# Nanobody mutations and their predicted effects on binding to ribonuclease VapC

The surface considered here lies on ribonuclease VapC from Eubacteriales, where helices and their adjoining loops present a mixture of nonpolar, polar and charged side chains. The binder is a nanobody (VHH), whose variable loops are CDR1, CDR2 and CDR3. All structures and binding effects described here are computed, and none has been measured.

Target sequence: MRSNGFLLDTTLLIDFLRGREEAVAMLNGLVEEGPLACCPVTVAELFSGAGPDELHRIEELFDALVYHPIDYRTARRAGLYRRDYQRKGITLSISDTLIAAVAVENSLTFLTKNVRHFPMPELAVIEYS

Starting nanobody sequence: EVQLVESGGGLVQPGGSLRLSCAASGFNDQGQYYIGWVRRAPGKGEELVARILLGNGKTYYADSVKGRFTISADISKNTAYLQMNSLRVEDTAVYYCARSNVLYRSVEDIDIWGQGTLVTVSS

Each variant is made from, and compared with, the working design, meaning the best nanobody up to that point. All mutations are in the nanobody. The starting sequence cannot be placed reliably on the target.

## 1. L53→I

Predicted affinity falls with L53→I in CDR2. Isoleucine keeps the size of leucine but branches closer to the backbone. Neither design has a dependable binding mode, so contacts cannot explain the difference, and the starting sequence remains the working design.

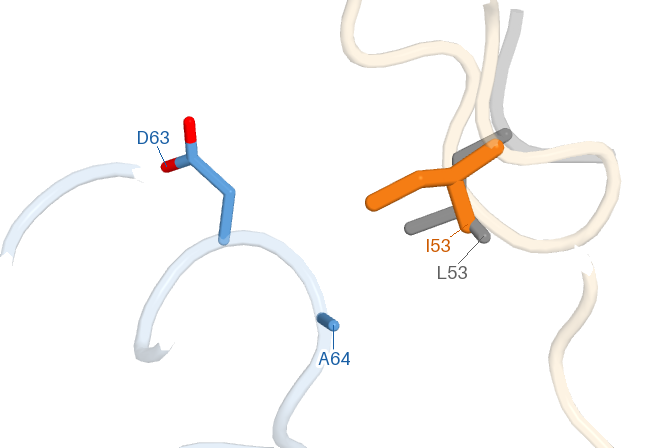
L53→I near target D63 and A64, with the old side chain in gray, the new one in orange and target residues in blue. Here and below, any dashes link polar atoms that lie close in one sampled model; the text goes by what most predictions agree on, which may be fewer bonds.

## 2. L53→I and G55→F

Together, L53→I and G55→F in CDR2 raise predicted affinity, and this variant becomes the working design. The nanobody now takes a defined position, with I53 against target A64 and F55 against target A64 and V66. Because L53→I alone is unfavorable, the gain points to G55→F, at least alongside I53. The aromatic ring probably covers a nonpolar patch that glycine, lacking a side chain, cannot reach.

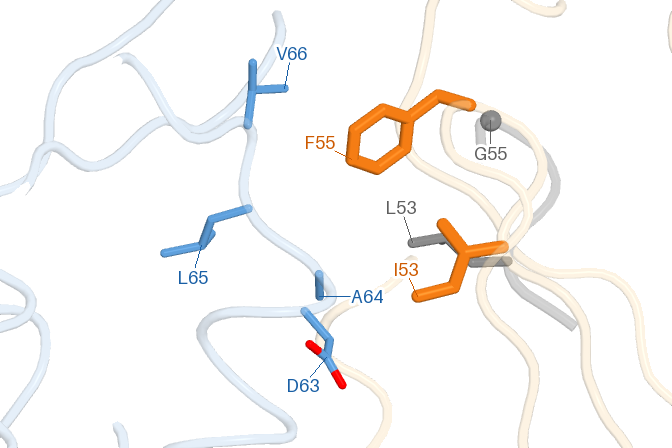
L53→I and G55→F beside target D63, A64, L65 and V66.

## 3. Y33→I

Y33→I in CDR1 is expected to hurt binding greatly. In the working design, Y33 forms a hydrogen bond with target E32, whereas the variant has no reliable placement. Isoleucine is shorter and offers no donor to a carboxylate, which plausibly accounts for the loss. Tyrosine stays.

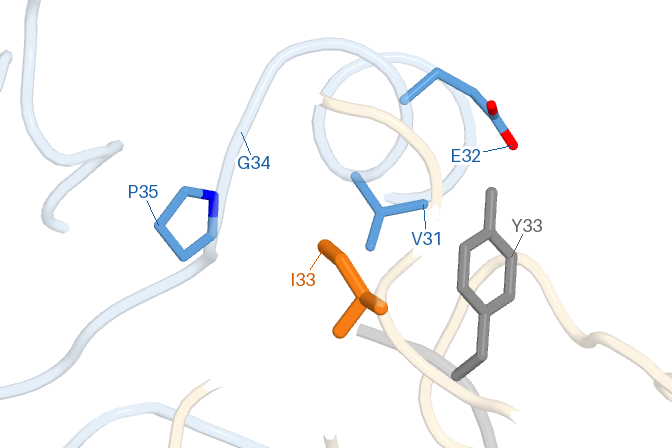
Y33→I with target V31, E32, G34 and P35.

## 4. L103→T

With L103→T in CDR3, predicted affinity falls sharply. Leucine nestles among target F16, L27, N28, V31 and L36, a mostly hydrophobic pocket. Threonine is probably too short and polar to fill it, and the modelled complex becomes uncertain. L103 is retained.

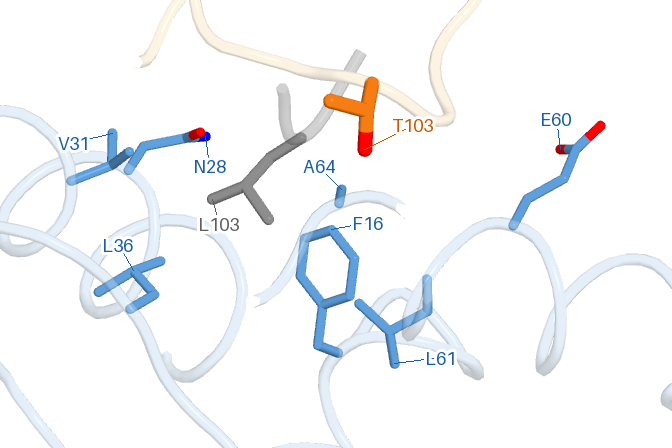
L103→T, superimposed on the working design's pose, among target residues including F16, N28, V31 and L36.

## 5. F55→N

F55→N brings a large fall in predicted affinity and is discarded. The phenyl ring lies against target A64 and V66, but with asparagine the nanobody finds no clear position. A small polar amide seems a poor partner for these aliphatic side chains, consistent with variant 2.

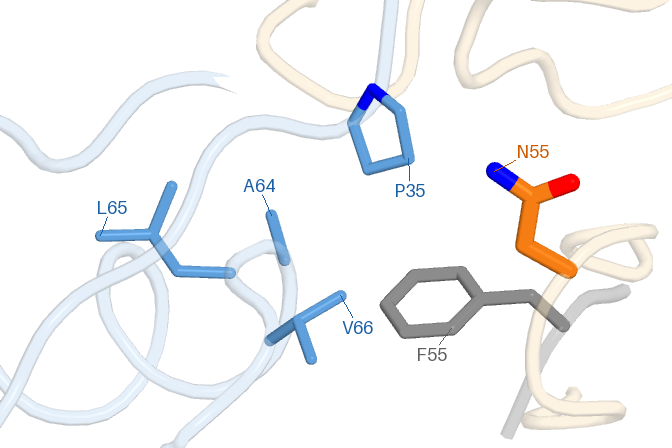
F55→N near target P35, A64, L65 and V66.

## 6. Q32→Y and V102→W

The combination of Q32→Y in CDR1 and V102→W in CDR3 is expected to hurt substantially and is not kept. Nanobody Q32 rests on target P35 and L36 and hydrogen-bonds to the backbone of target L36 and A64, while nanobody V102 touches target A64. The variant cannot be positioned with confidence. Bulky rings may crowd this region, although the effects of the two mutations cannot be separated.

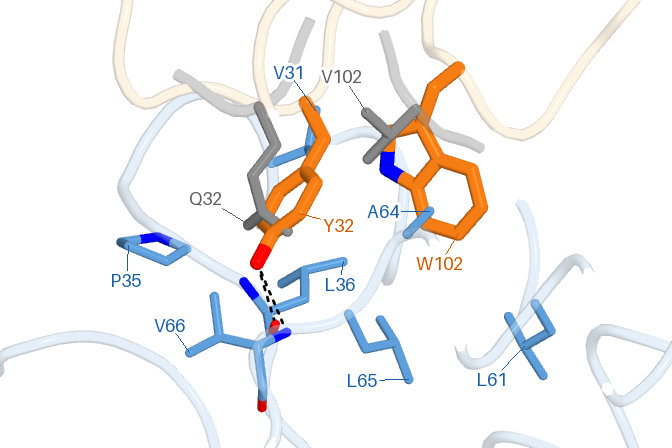
Q32→Y and V102→W among target residues including V31, P35, L36 and A64.

## 7. K58→H

Predicted affinity falls for K58→H in CDR2, so lysine stays. K58 lies against target D63 and forms a salt bridge with it. Histidine keeps the contact but supplies a hydrogen bond instead, probably a poorer match because its ring is mostly uncharged at neutral pH. Nanobody I53 also loses contact with target A64, and nanobody Q32 loses its bond to that residue's backbone. New packing of nanobody Y33 on target E32 apparently does not compensate.

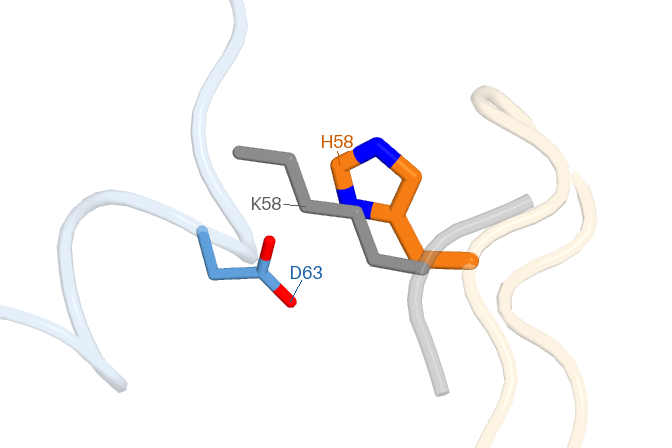
K58→H next to target D63.

## 8. N101→I

N101→I in CDR3 is expected to hurt. Asparagine hydrogen-bonds to target N28 and touches target V31. Isoleucine reaches the same residues but cannot form the bond, suggesting that packing alone does not replace the polar pairing. The working design is unchanged.

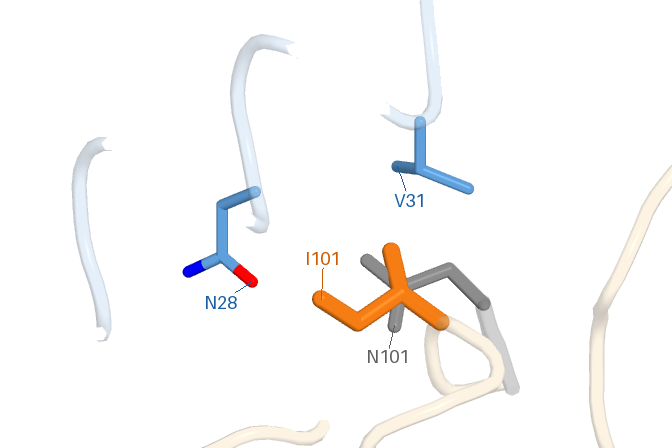
N101→I beside target N28 and V31.

## 9. F55→L and N101→F

Pairing F55→L with N101→F lowers predicted affinity, and neither is carried forward. The mutations remove the ring that covers target A64 and V66 and the amide that bonds to target N28 beside V31. The variant's binding mode is unresolved, and either mutation could be responsible.

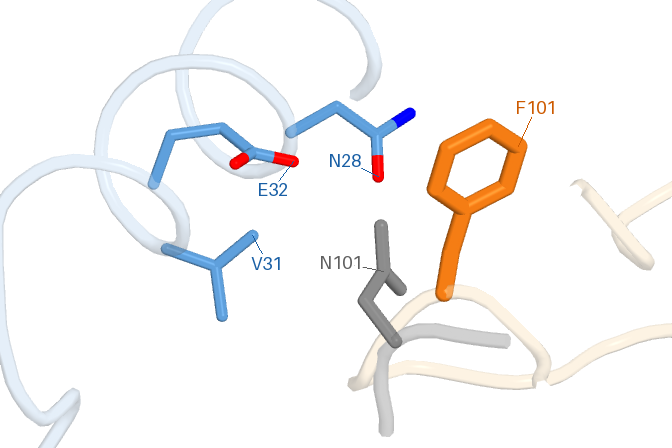
N101→F, superimposed on the working design's pose, near target N28, V31 and E32.

## 10. R105→F

Predicted affinity falls steeply with R105→F in CDR3. Arginine leans on target F16. An aromatic replacement might seem suited to that neighbor, yet the variant has no trustworthy placement. The reach, flexibility or charge of arginine may matter, but this contact does not explain the result. R105 stays.

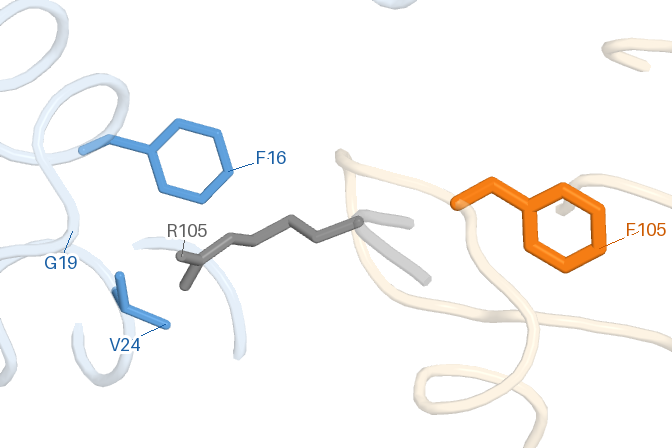
R105→F, overlaid on the working design's pose, with target F16, G19 and V24.

## 11. Q32→L and I53→L

Q32→L with the reversion I53→L is expected to hurt severely, and the pair is dropped. Leucine at position 32 cannot reproduce glutamine's hydrogen bonds to the backbone of target L36 and A64, and the reversion reshapes the side chain resting on target A64. No well-defined complex emerges, and the share of each mutation is unknown.

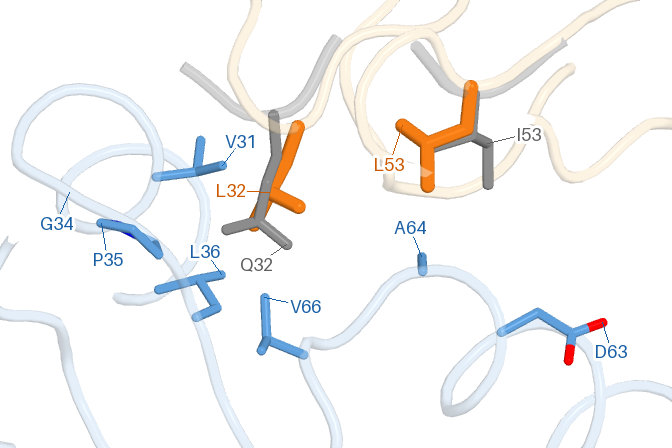
Q32→L and I53→L, overlaid on the working design's pose, near target residues including P35, L36, D63 and A64.

## 12. Q32→I

On its own, Q32→I causes a large fall in predicted affinity. Glutamine's packing on target P35 and L36 and its bonds to the target backbone give way to an uncertain placement. Every replacement at position 32 so far accompanies a large loss, and this one isolates the position. The slender, polar glutamine appears to fit better than a hydrophobic substitute and is retained.

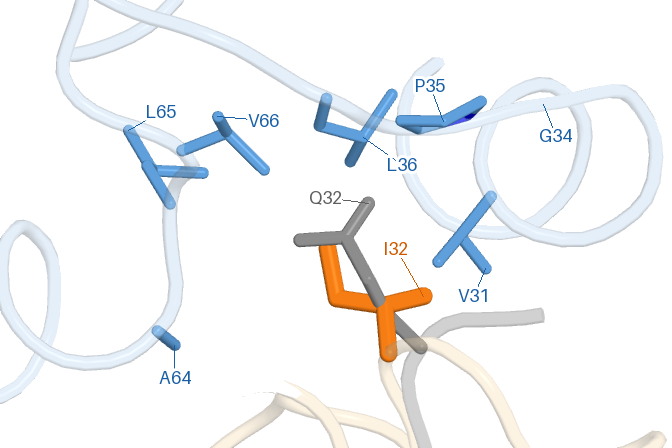
Q32→I, superimposed on the working design's pose, among target residues including P35, L36 and A64.

## 13. Y34→W

Y34→W in CDR1 is expected to help, and it joins the working design. Neither ring makes a persistent contact with the target, so the effect is presumably indirect, perhaps through support of the neighboring loops. Nanobody Q32 gains contact with target V31 but loses its packing on target L36 and its bonds to the backbone of target L36 and A64. These shifts do not explain the gain, though they suggest that those bonds are dispensable in this setting.

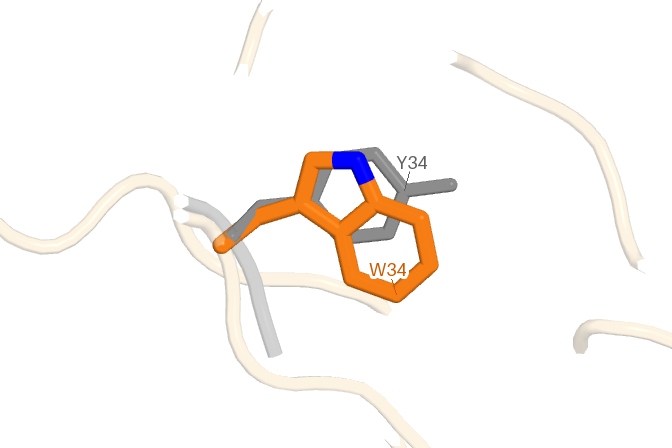
Y34→W, with no target residue close enough to be drawn.

## 14. Y104→G

Predicted affinity rises sharply with Y104→G in CDR3, giving a new working design. Tyrosine touches target N28, whereas glycine has no lasting target contact. Nanobody Q32 loses contact with target V31, and nanobody R105 leaves target E60 and sits near the similarly charged target R57. None of this accounts for a gain. One possibility is that glycine relieves crowding or permits a backbone turn that better seats the adjacent nanobody L103.

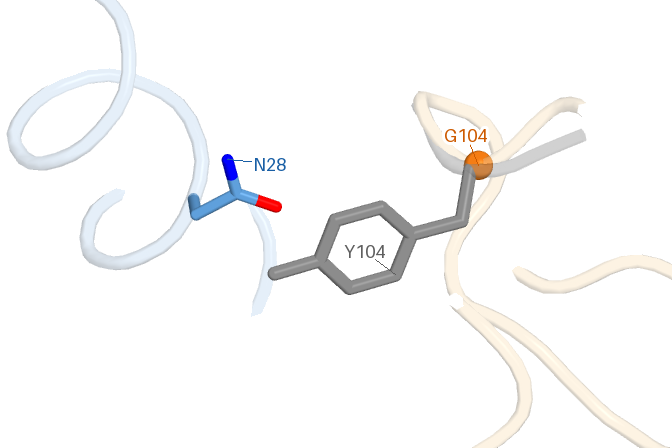
Y104→G beside target N28.

## 15. Y33→R and L103→G

Introducing Y33→R and L103→G together lowers predicted affinity greatly, and both are rejected. The variant gives up the tyrosine that bonds to target E32 and the leucine that fills the hydrophobic pocket, and its position becomes indeterminate. Arginine could in principle pair with target E32, but no rescue is evident. Variants 3 and 4 suggest that either position could contribute.

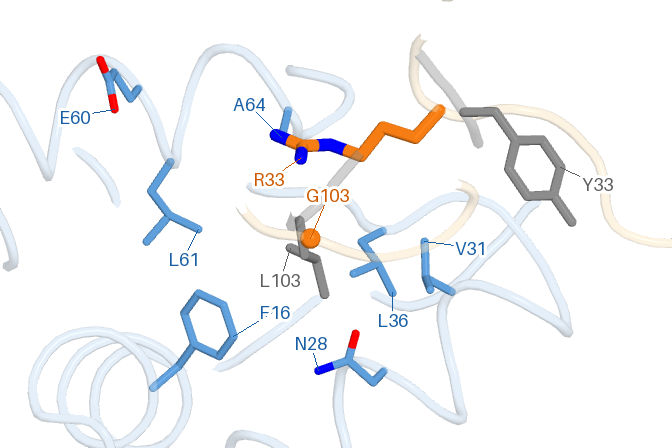
L103→G and Y33→R, overlaid on the working design's pose, with target residues including F16, N28, V31 and L36.

## 16. V102→I

V102→I is expected to hurt binding. Both side chains rest on target A64, but with isoleucine the neighboring nanobody L103 no longer touches target V31. The added carbon may nudge that leucine from its preferred seat, so valine is kept.

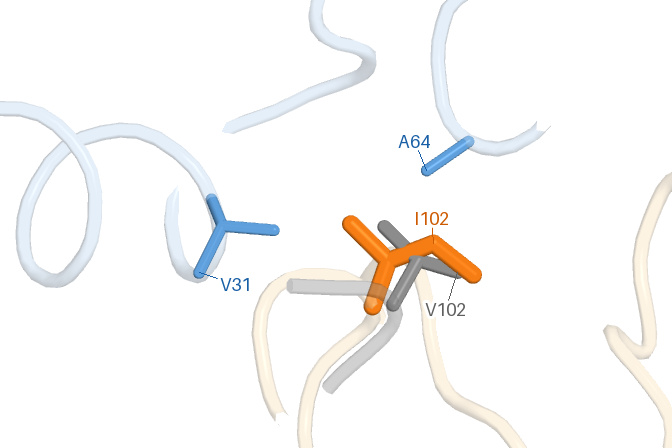
V102→I near target V31 and A64.

## 17. F55→W

With F55→W, predicted affinity falls. Phenylalanine now spans target A64, L65 and V66, whereas tryptophan keeps L65 and V66 but loses A64. The larger indole probably fits the patch less closely, and F55 remains.

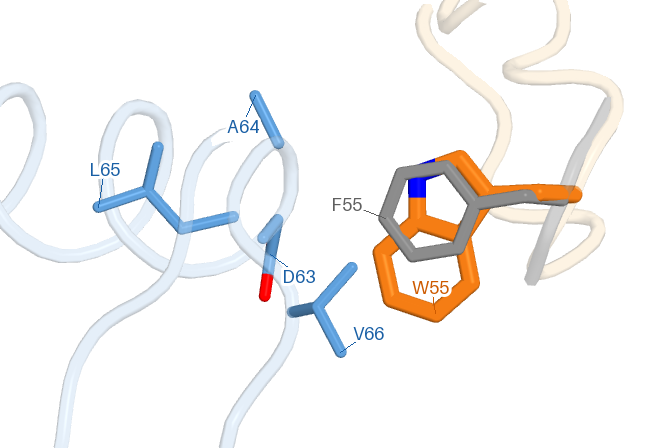
F55→W alongside target D63, A64, L65 and V66.

## 18. N101→V

A steep fall in predicted affinity follows N101→V, which is not adopted. Valine still touches target V31 but neither bonds to target N28, as asparagine does, nor packs against it, as isoleucine does in variant 8. Nanobody Y33 also loses its hydrogen bond to target E32, and nanobody L103 loses contact with target N28 and V31. Asparagine may therefore help align CDR1 and CDR3 along this helix.

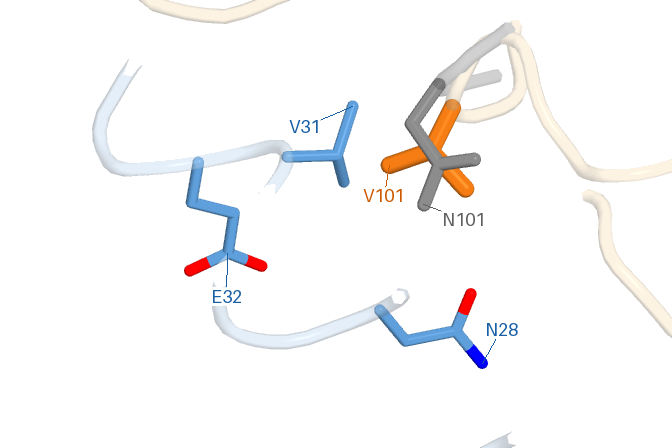
N101→V with target N28, V31 and E32.

## The resulting design

The best design overall is variant 14, carrying Y34→W, L53→I, G55→F and Y104→G. Its predicted affinity is far above that of the starting nanobody, and its interface is modelled with confidence.

Final nanobody sequence: EVQLVESGGGLVQPGGSLRLSCAASGFNDQGQYWIGWVRRAPGKGEELVARIILFNGKTYYADSVKGRFTISADISKNTAYLQMNSLRVEDTAVYYCARSNVLGRSVEDIDIWGQGTLVTVSS

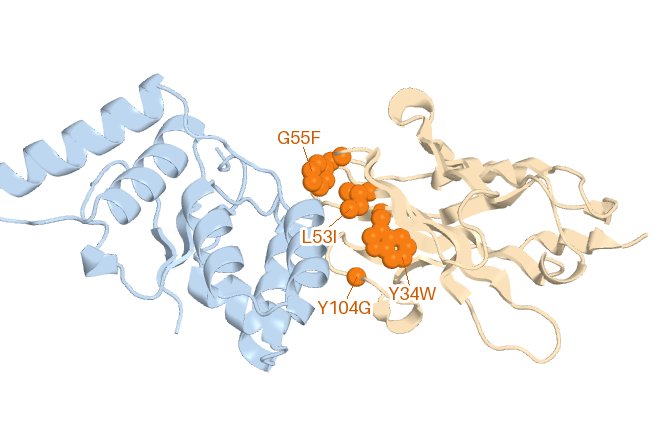
The whole final complex, with the target in pale blue, the nanobody in pale orange and side chains that differ from the start as orange spheres.

## What this target wants from a binder

The predictions favor closely fitted hydrophobic anchors. Nanobody L103 fills the pocket of target F16, L27, N28, V31 and L36, while nanobody F55 covers target A64, L65 and V66. A compact valine at nanobody position 102 suits target A64, and glutamine is preferred at nanobody position 32, against target P35.

Around these anchors, the models favor polar partners: nanobody Y33 for target E32, nanobody N101 for target N28, and the positive nanobody K58 for target D63. Nanobody I53, N56 and Y60 also contact target D63, although their separate contributions in this complex are untested. Tryptophan at nanobody position 34 and glycine at 104 are favored without stable target contacts. Like charges remain close, nanobody R105 to target R57 and nanobody D111 to target E32, and the value of relieving them is unknown.

The predictions argue against shrinking the anchors or making them polar, enlarging nanobody F55 or V102, giving up the charge of nanobody K58, and replacing nanobody Q32, Y33, N101 or R105 with purely hydrophobic side chains.